The target is a Halobacterial output domain-containing protein from Streptomyces, or possibly one domain of it: MDQQEKAAHLERWANPHTCLARVPVRVTDVGDTGEREAVFSPPLDQDARDDLDQLIQADPCFILRLDGSAVEVRAEAHGDLGRLRPAAVLER

The starting design is an 89-residue minibinder: NSESKEEKKEKFVEDMLDWVKDFLEKMLERKGKKTKKAEKKIDDILDELKDFIEEVFREFKHSEEDDEEGTRKAWFKVIKKANKKINNL

The site on the target includes strand residues Ala14, Asn15, Thr18, Cys19 and Leu20, helix residues Asp51, Gln54, Leu55, Gln57 and Ala58, and loop residues Asp59 and Pro60. The binder meets it with the first and third of its helices. Every structure and outcome here is computed, and none comes from a measurement. Each design edits the incumbent, the best design so far, and is compared with it.

## Design 1: Positions 19, 24 and 76

Three edits come together: tryptophan 19 to phenylalanine, leucine 24 to alanine and phenylalanine 76 to methionine. In helix 1, Trp19 rests on the target's Ala14 and Leu20, while Leu24 has no lasting contact. In helix 3, Phe76 lies against the target's Leu20, Asp51 and Leu55.

Predicted binding is improved, and this becomes the incumbent. Phe19 keeps the tryptophan's partners, Met76 keeps Asp51 and Leu55 but leaves Leu20, and Ala24 stays clear of the target. The binder's Phe23 loses the target's Leu55, but its Arg30 gains a hydrogen bond to the Ala58 backbone and a salt bridge with Asp59, and its Asn83 settles against Gln57. Slimmer side chains may let the helices seat better, though no single edit can take the credit.

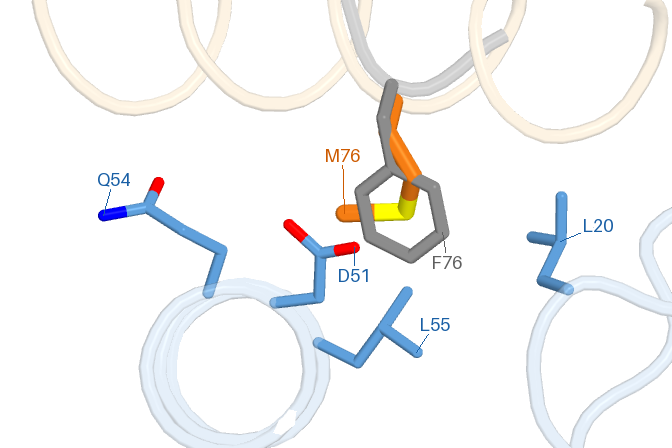
Phenylalanine 76 to methionine beside the target's Leu20, Asp51, Gln54 and Leu55, with the old side chain gray, the new one orange and target residues blue. Here and below, any dashes link polar atoms that lie close in one sampled model; the discussion ignores those that don't recur across predictions.

## Design 2: Position 64

The edit is glutamate 64 to proline, in the loop between helices 2 and 3. Glu64 makes no steady contact with the target.

The edit is carried forward, because predicted binding is improved. Pro64 does not reach the target either, and the binder's Phe19 slips off the target's Leu20, so contacts do not explain the gain. Proline restricts the backbone and may steady the loop.

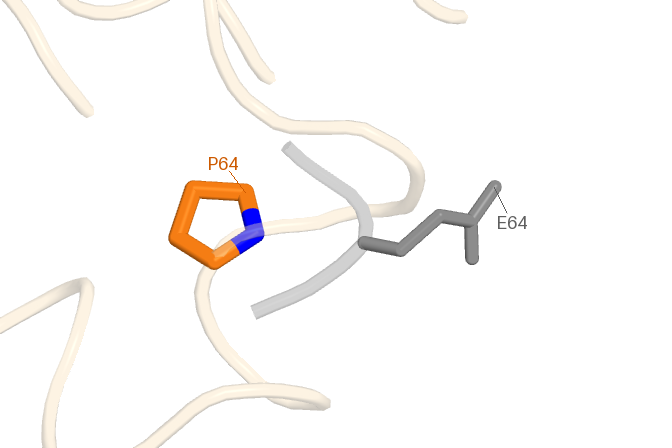
Glutamate 64 to proline, with the old binder laid onto the new pose and no target residue near enough to draw.

## Design 3: Position 75

Next is tryptophan 75 to isoleucine, in helix 3. Trp75 spreads across the target's Ala14, Thr18 and Leu20.

Predicted binding is reduced, and the incumbent stays. Ile75 still meets Thr18 and Leu20 but loses Ala14. A short, branched side chain probably cannot cover this strand surface as the broad indole ring does.

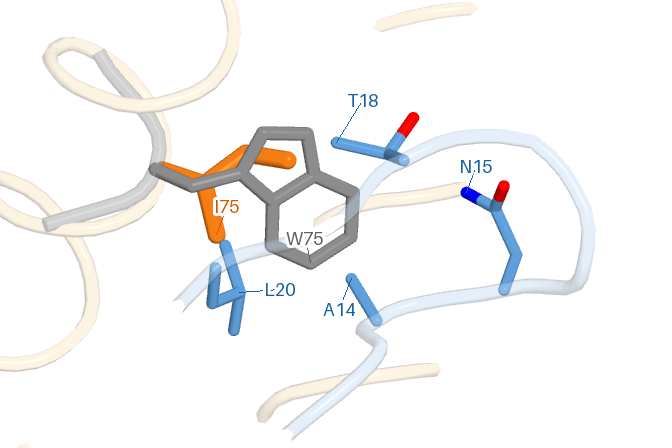
Tryptophan 75 to isoleucine, with the target's Ala14, Asn15, Thr18 and Leu20.

## Design 4: Position 12

This design changes phenylalanine 12 to lysine. Phe12 sits in helix 1 without a regular partner on the target.

The result is reduced predicted binding, so the edit is dropped. Lys12 has no partner either, and the binder's Phe19 even regains the target's Leu20. The cause may lie within the binder, where a charged side chain would be a poor substitute if the ring helps hold the helices together.

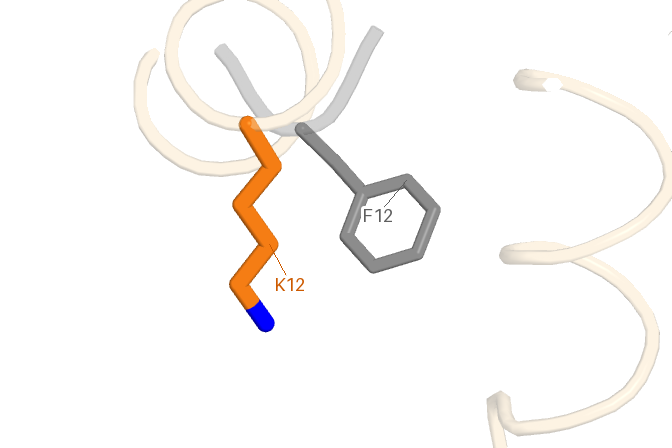
Phenylalanine 12 to lysine, with no target residue close enough to show.

## Design 5: Positions 19, 26 and 80

The edits are phenylalanine 19 to arginine, lysine 26 to histidine and lysine 80 to leucine. Phe19 touches the target's Ala14, Lys26 forms a salt bridge with its Asp59, and Lys80 pairs with its Asp51 while leaning on Gln54.

Predicted binding is sharply reduced, and the incumbent holds. The binder cannot be placed with confidence, so its new contacts are unknown. Putting a charge on a nonpolar patch and removing the lysines that face the target's aspartates could both hurt, but their effects cannot be separated.

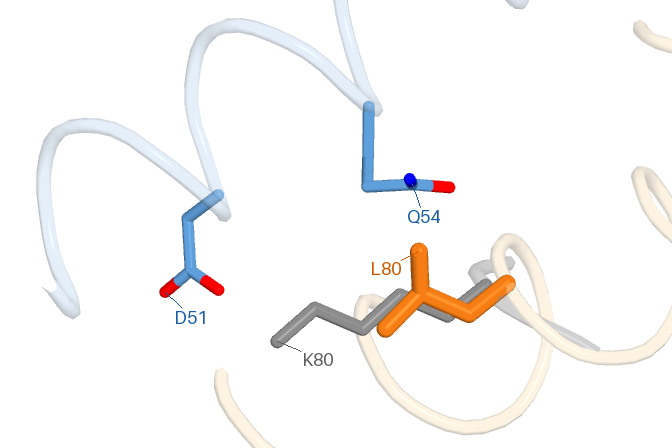
Lysine 80 to leucine near the target's Asp51 and Gln54, with the variant laid onto the earlier design's pose.

## Design 6: Positions 19, 23 and 83

Here the edits are phenylalanine 19 to methionine, phenylalanine 23 to leucine and asparagine 83 to glutamine. Phe19 rests on the target's Ala14 and Phe23 on its Ala58. Asn83, in helix 3, hydrogen-bonds to the target's Gln54, backbone included, and lies against Gln57 and Ala58.

With predicted binding reduced, none is kept. Met19 has no stable contact, while Leu23 still meets Ala58. Gln83 also touches Ala58, but hydrogen-bonds to Gln57 instead of Gln54, and the binder's Lys80 loses its salt bridge with the target's Asp51. The longer amide may upset this polar network, though the missing ring at 19 could matter as much.

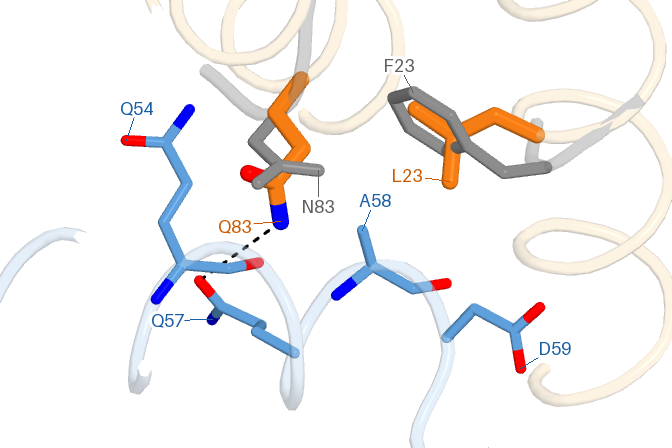
Asparagine 83 to glutamine and phenylalanine 23 to leucine, with the target's Gln54, Gln57, Ala58 and Asp59.

## Design 7: Positions 16, 23 and 43

This design combines methionine 16 to asparagine, phenylalanine 23 to methionine and aspartate 43 to glutamate. Only Phe23 has a steady partner, the target's Ala58. Met16 is in helix 1 and Asp43 in helix 2.

Predicted binding is improved, making this the new incumbent. Met23 keeps Ala58, Asn16 and Glu43 remain off the interface, and the binder's Phe19 returns to the target's Leu20. Flexible methionine may fit more easily against the small alanine, and glutamate generally suits a helix better than aspartate, but neither idea is tested alone.

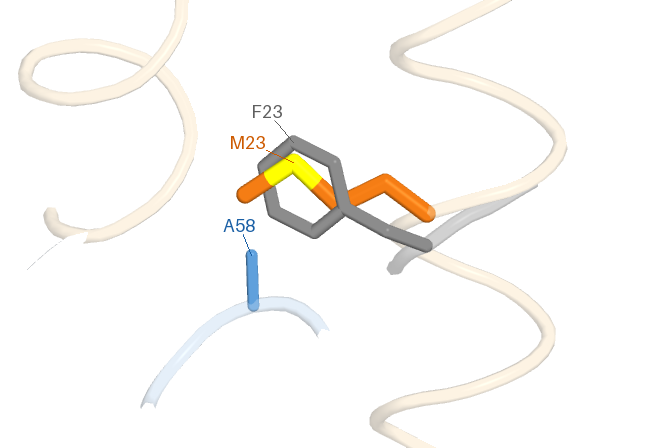
Phenylalanine 23 to methionine beside the target's Ala58.

## Design 8: Positions 12, 14 and 88

Phenylalanine 12 to lysine is joined by glutamate 14 to alanine in helix 1 and asparagine 88 to glycine at the end of helix 3. None of these binder residues has a lasting hold on the target.

The incumbent stays, since predicted binding is reduced. The replacements make no steady contacts either. Lys12 is the likeliest cause, given design 4, and the other edits' effects are unknown.

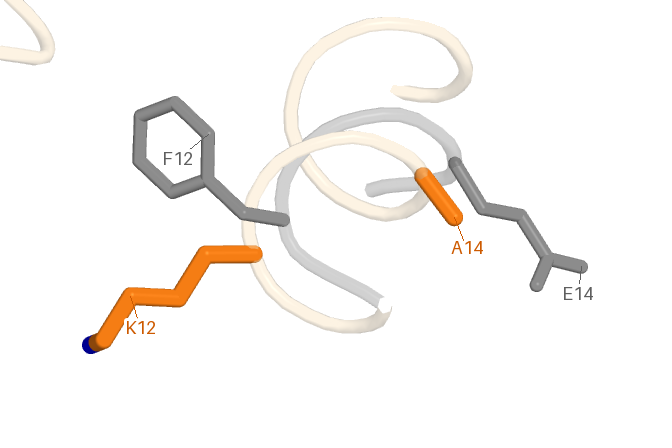
Phenylalanine 12 to lysine and glutamate 14 to alanine, with no target residue in drawing range.

## Design 9: Positions 12, 30 and 75

The edits are phenylalanine 12 to lysine, arginine 30 to lysine and tryptophan 75 to isoleucine. Phe12 is off the interface, and Trp75 covers the target's Ala14, Thr18 and Leu20. Arg30 now hydrogen-bonds to the backbone of the target's Gln57 and Ala58 and rests on Pro60.

Predicted binding is greatly reduced, and the design is set aside. Lys30 only grazes the target from Ile56 to Pro60, and Ile75 retains just Leu20. New contacts do not compensate: Lys12 meets the target's His17, and the binder's Asn16 hydrogen-bonds to Asn15 and Thr18. Lysine keeps the charge at 30 but lacks arginine's forked hydrogen-bonding group, which may add to the cost of two edits that already hurt alone.

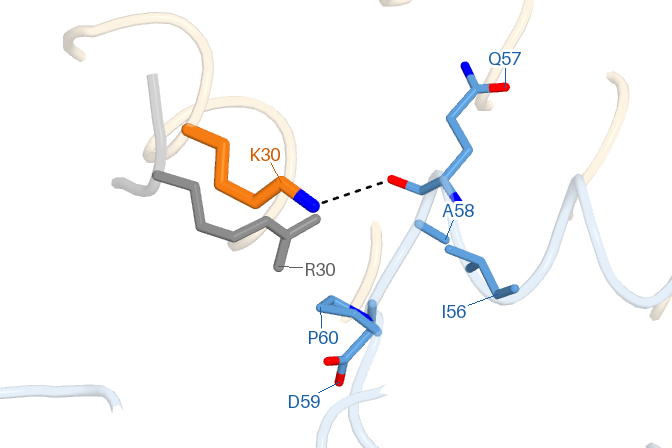
Arginine 30 to lysine, with the target's Ile56, Gln57, Ala58, Asp59 and Pro60.

## Design 10: Positions 1, 5 and 82

This design makes asparagine 1 to serine at the chain's tip, lysine 5 to arginine in helix 1 and alanine 82 to glycine in helix 3. None of the old residues regularly touches the target.

Predicted binding is essentially unchanged, so the incumbent remains. The new residues also stay off the interface, and these positions seem to tolerate small changes.

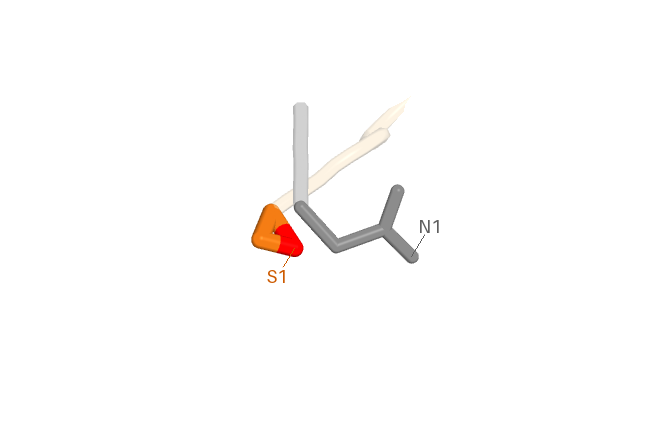
Asparagine 1 to serine, with no target residue near enough to draw.

## Design 11: Position 12

Phenylalanine 12 to lysine is tried alone on the present incumbent, where Phe12 still has no steady target contact.

This time predicted binding is reduced by a large margin, and Phe12 stays. Lys12 makes no lasting contact, so the interface offers no explanation. A structural role for the ring remains the likely reading.

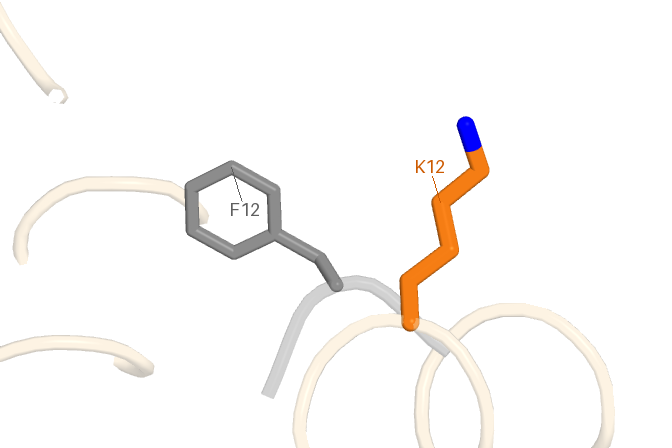
Phenylalanine 12 to lysine, with the old binder laid onto the new pose and no target residue close enough to show.

## Design 12: Position 62

The edit is histidine 62 to lysine, in the same loop as Pro64. His62 does not engage the target.

Reduced predicted binding keeps the incumbent in place. Lys62 also stays clear, while the binder's Phe19 loses the target's Leu20. That contact has come and gone without tracking outcomes, so it explains little, and a change in loop shape is only a guess.

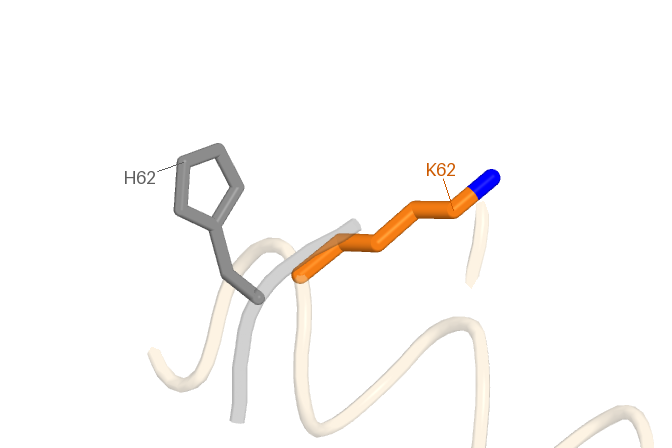
Histidine 62 to lysine, with the old binder laid onto the new pose and no target residue in drawing range.

## Design 13: Position 75

Tryptophan 75 to isoleucine is now made alone on the present incumbent. Trp75 lies over the target's Ala14, Thr18 and Leu20.

Predicted binding is strongly reduced, and the tryptophan is retained. As in design 3, Ile75 keeps Thr18 and Leu20 but misses Ala14. Being nonpolar is apparently not enough here without the ring's breadth.

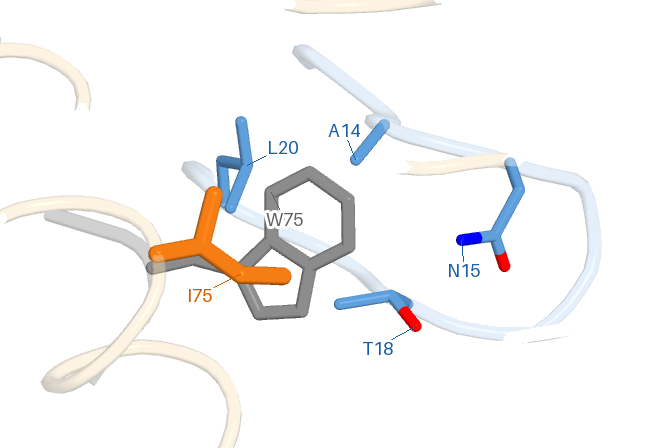
Tryptophan 75 to isoleucine against the target's Ala14, Asn15, Thr18 and Leu20.

## Design 14: Positions 12, 75 and 86

Phenylalanine 12 to lysine and tryptophan 75 to isoleucine come with isoleucine 86 to leucine in helix 3. Only Trp75 has steady partners, the target's Ala14, Thr18 and Leu20.

Predicted binding is reduced, and the incumbent stands. Ile75 holds only Leu20, Leu86 finds no partner, and the binder's Arg30 leaves the target's Pro60. As in design 9, Lys12 reaches the target's His17 and the binder's Asn16 hydrogen-bonds to Asn15 and Thr18. These contacts may explain why the loss is smaller than in designs 11 and 13, though they did not rescue design 9.

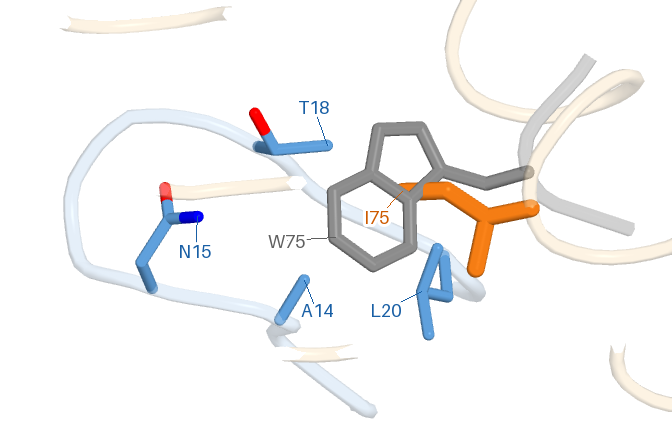
Tryptophan 75 to isoleucine, shown with the target's Ala14, Asn15, Thr18 and Leu20.

## Design 15: Positions 12, 47 and 71

The edits are phenylalanine 12 to lysine, aspartate 47 to alanine in helix 2 and threonine 71 to glycine in helix 3. Thr71 brushes the target's Thr18, and the others have no regular contact.

The design is dropped, with predicted binding much reduced. None of the new residues holds the target, and the binder's Phe19 loses the target's Leu20. Glycine may loosen the helix, but Lys12 alone could account for a loss this large.

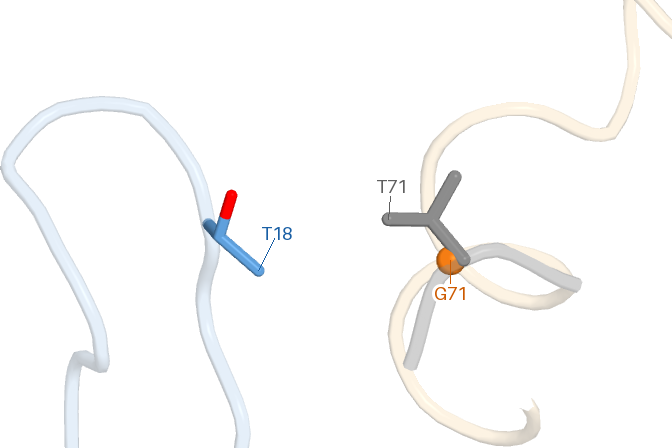
Threonine 71 to glycine near the target's Thr18.

## Design 16: Position 71

The edit is threonine 71 to leucine. Thr71 makes only a glancing contact with the target's Thr18.

Predicted binding is about unchanged, and the edit is not adopted. Leu71 does settle against Thr18, but extra packing at this apparent edge of the site seems to add little.

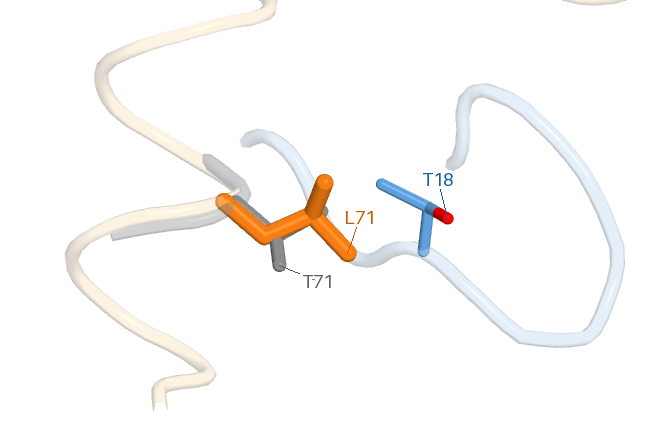
Threonine 71 to leucine beside the target's Thr18.

## What the target wants

The best design overall is design 7, which also carries the edits of designs 1 and 2: NSESKEEKKEKFVEDNLDFVKDMAEKMLERKGKKTKKAEKKIEDILDELKDFIEEVFREFKHSPEDDEEGTRKAWMKVIKKANKKINNL

Its modelled interface is confident, and its predicted binding is greatly improved over the start.

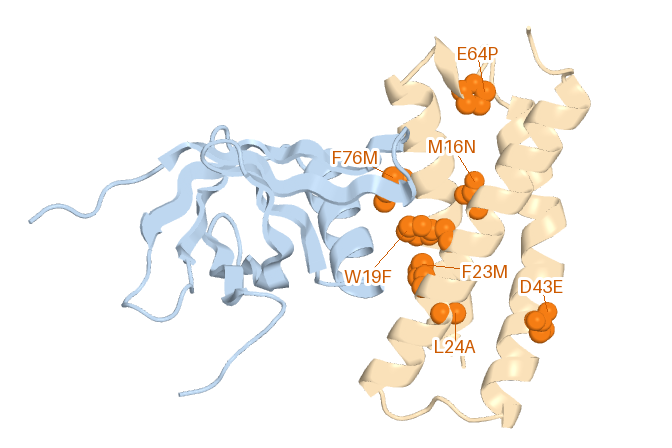
The whole final complex, with the target pale blue, the binder pale orange and side chains that differ from the start as orange spheres.

The predictions favor aromatic cover for the target's strands. The binder's Trp75 spans Ala14, Thr18 and Leu20, with Phe19 alongside on Ala14 and Leu20. Against the target's helix, the best design uses flexible nonpolar side chains: Met23 and Met27 on Ala58, and Met76 on Asp51 and Leu55.

Polar contacts complete the modelled interface. The binder's Arg72 and Lys80 pair with the target's Asp51, Asn83 hydrogen-bonds to Gln54, and Arg30 grips the backbone of Gln57 and Ala58. Support for individual choices is strongest at Trp75, since the others were edited only in groups or left alone.

Away from the interface, the predictions favor Phe12, His62 and Pro64 in the binder. They argue most clearly against isoleucine at 75 and lysine at 12 or 62, and more tentatively against losing the ring at 19, shortening Arg30, lengthening Asn83 or removing the positive charge at 80.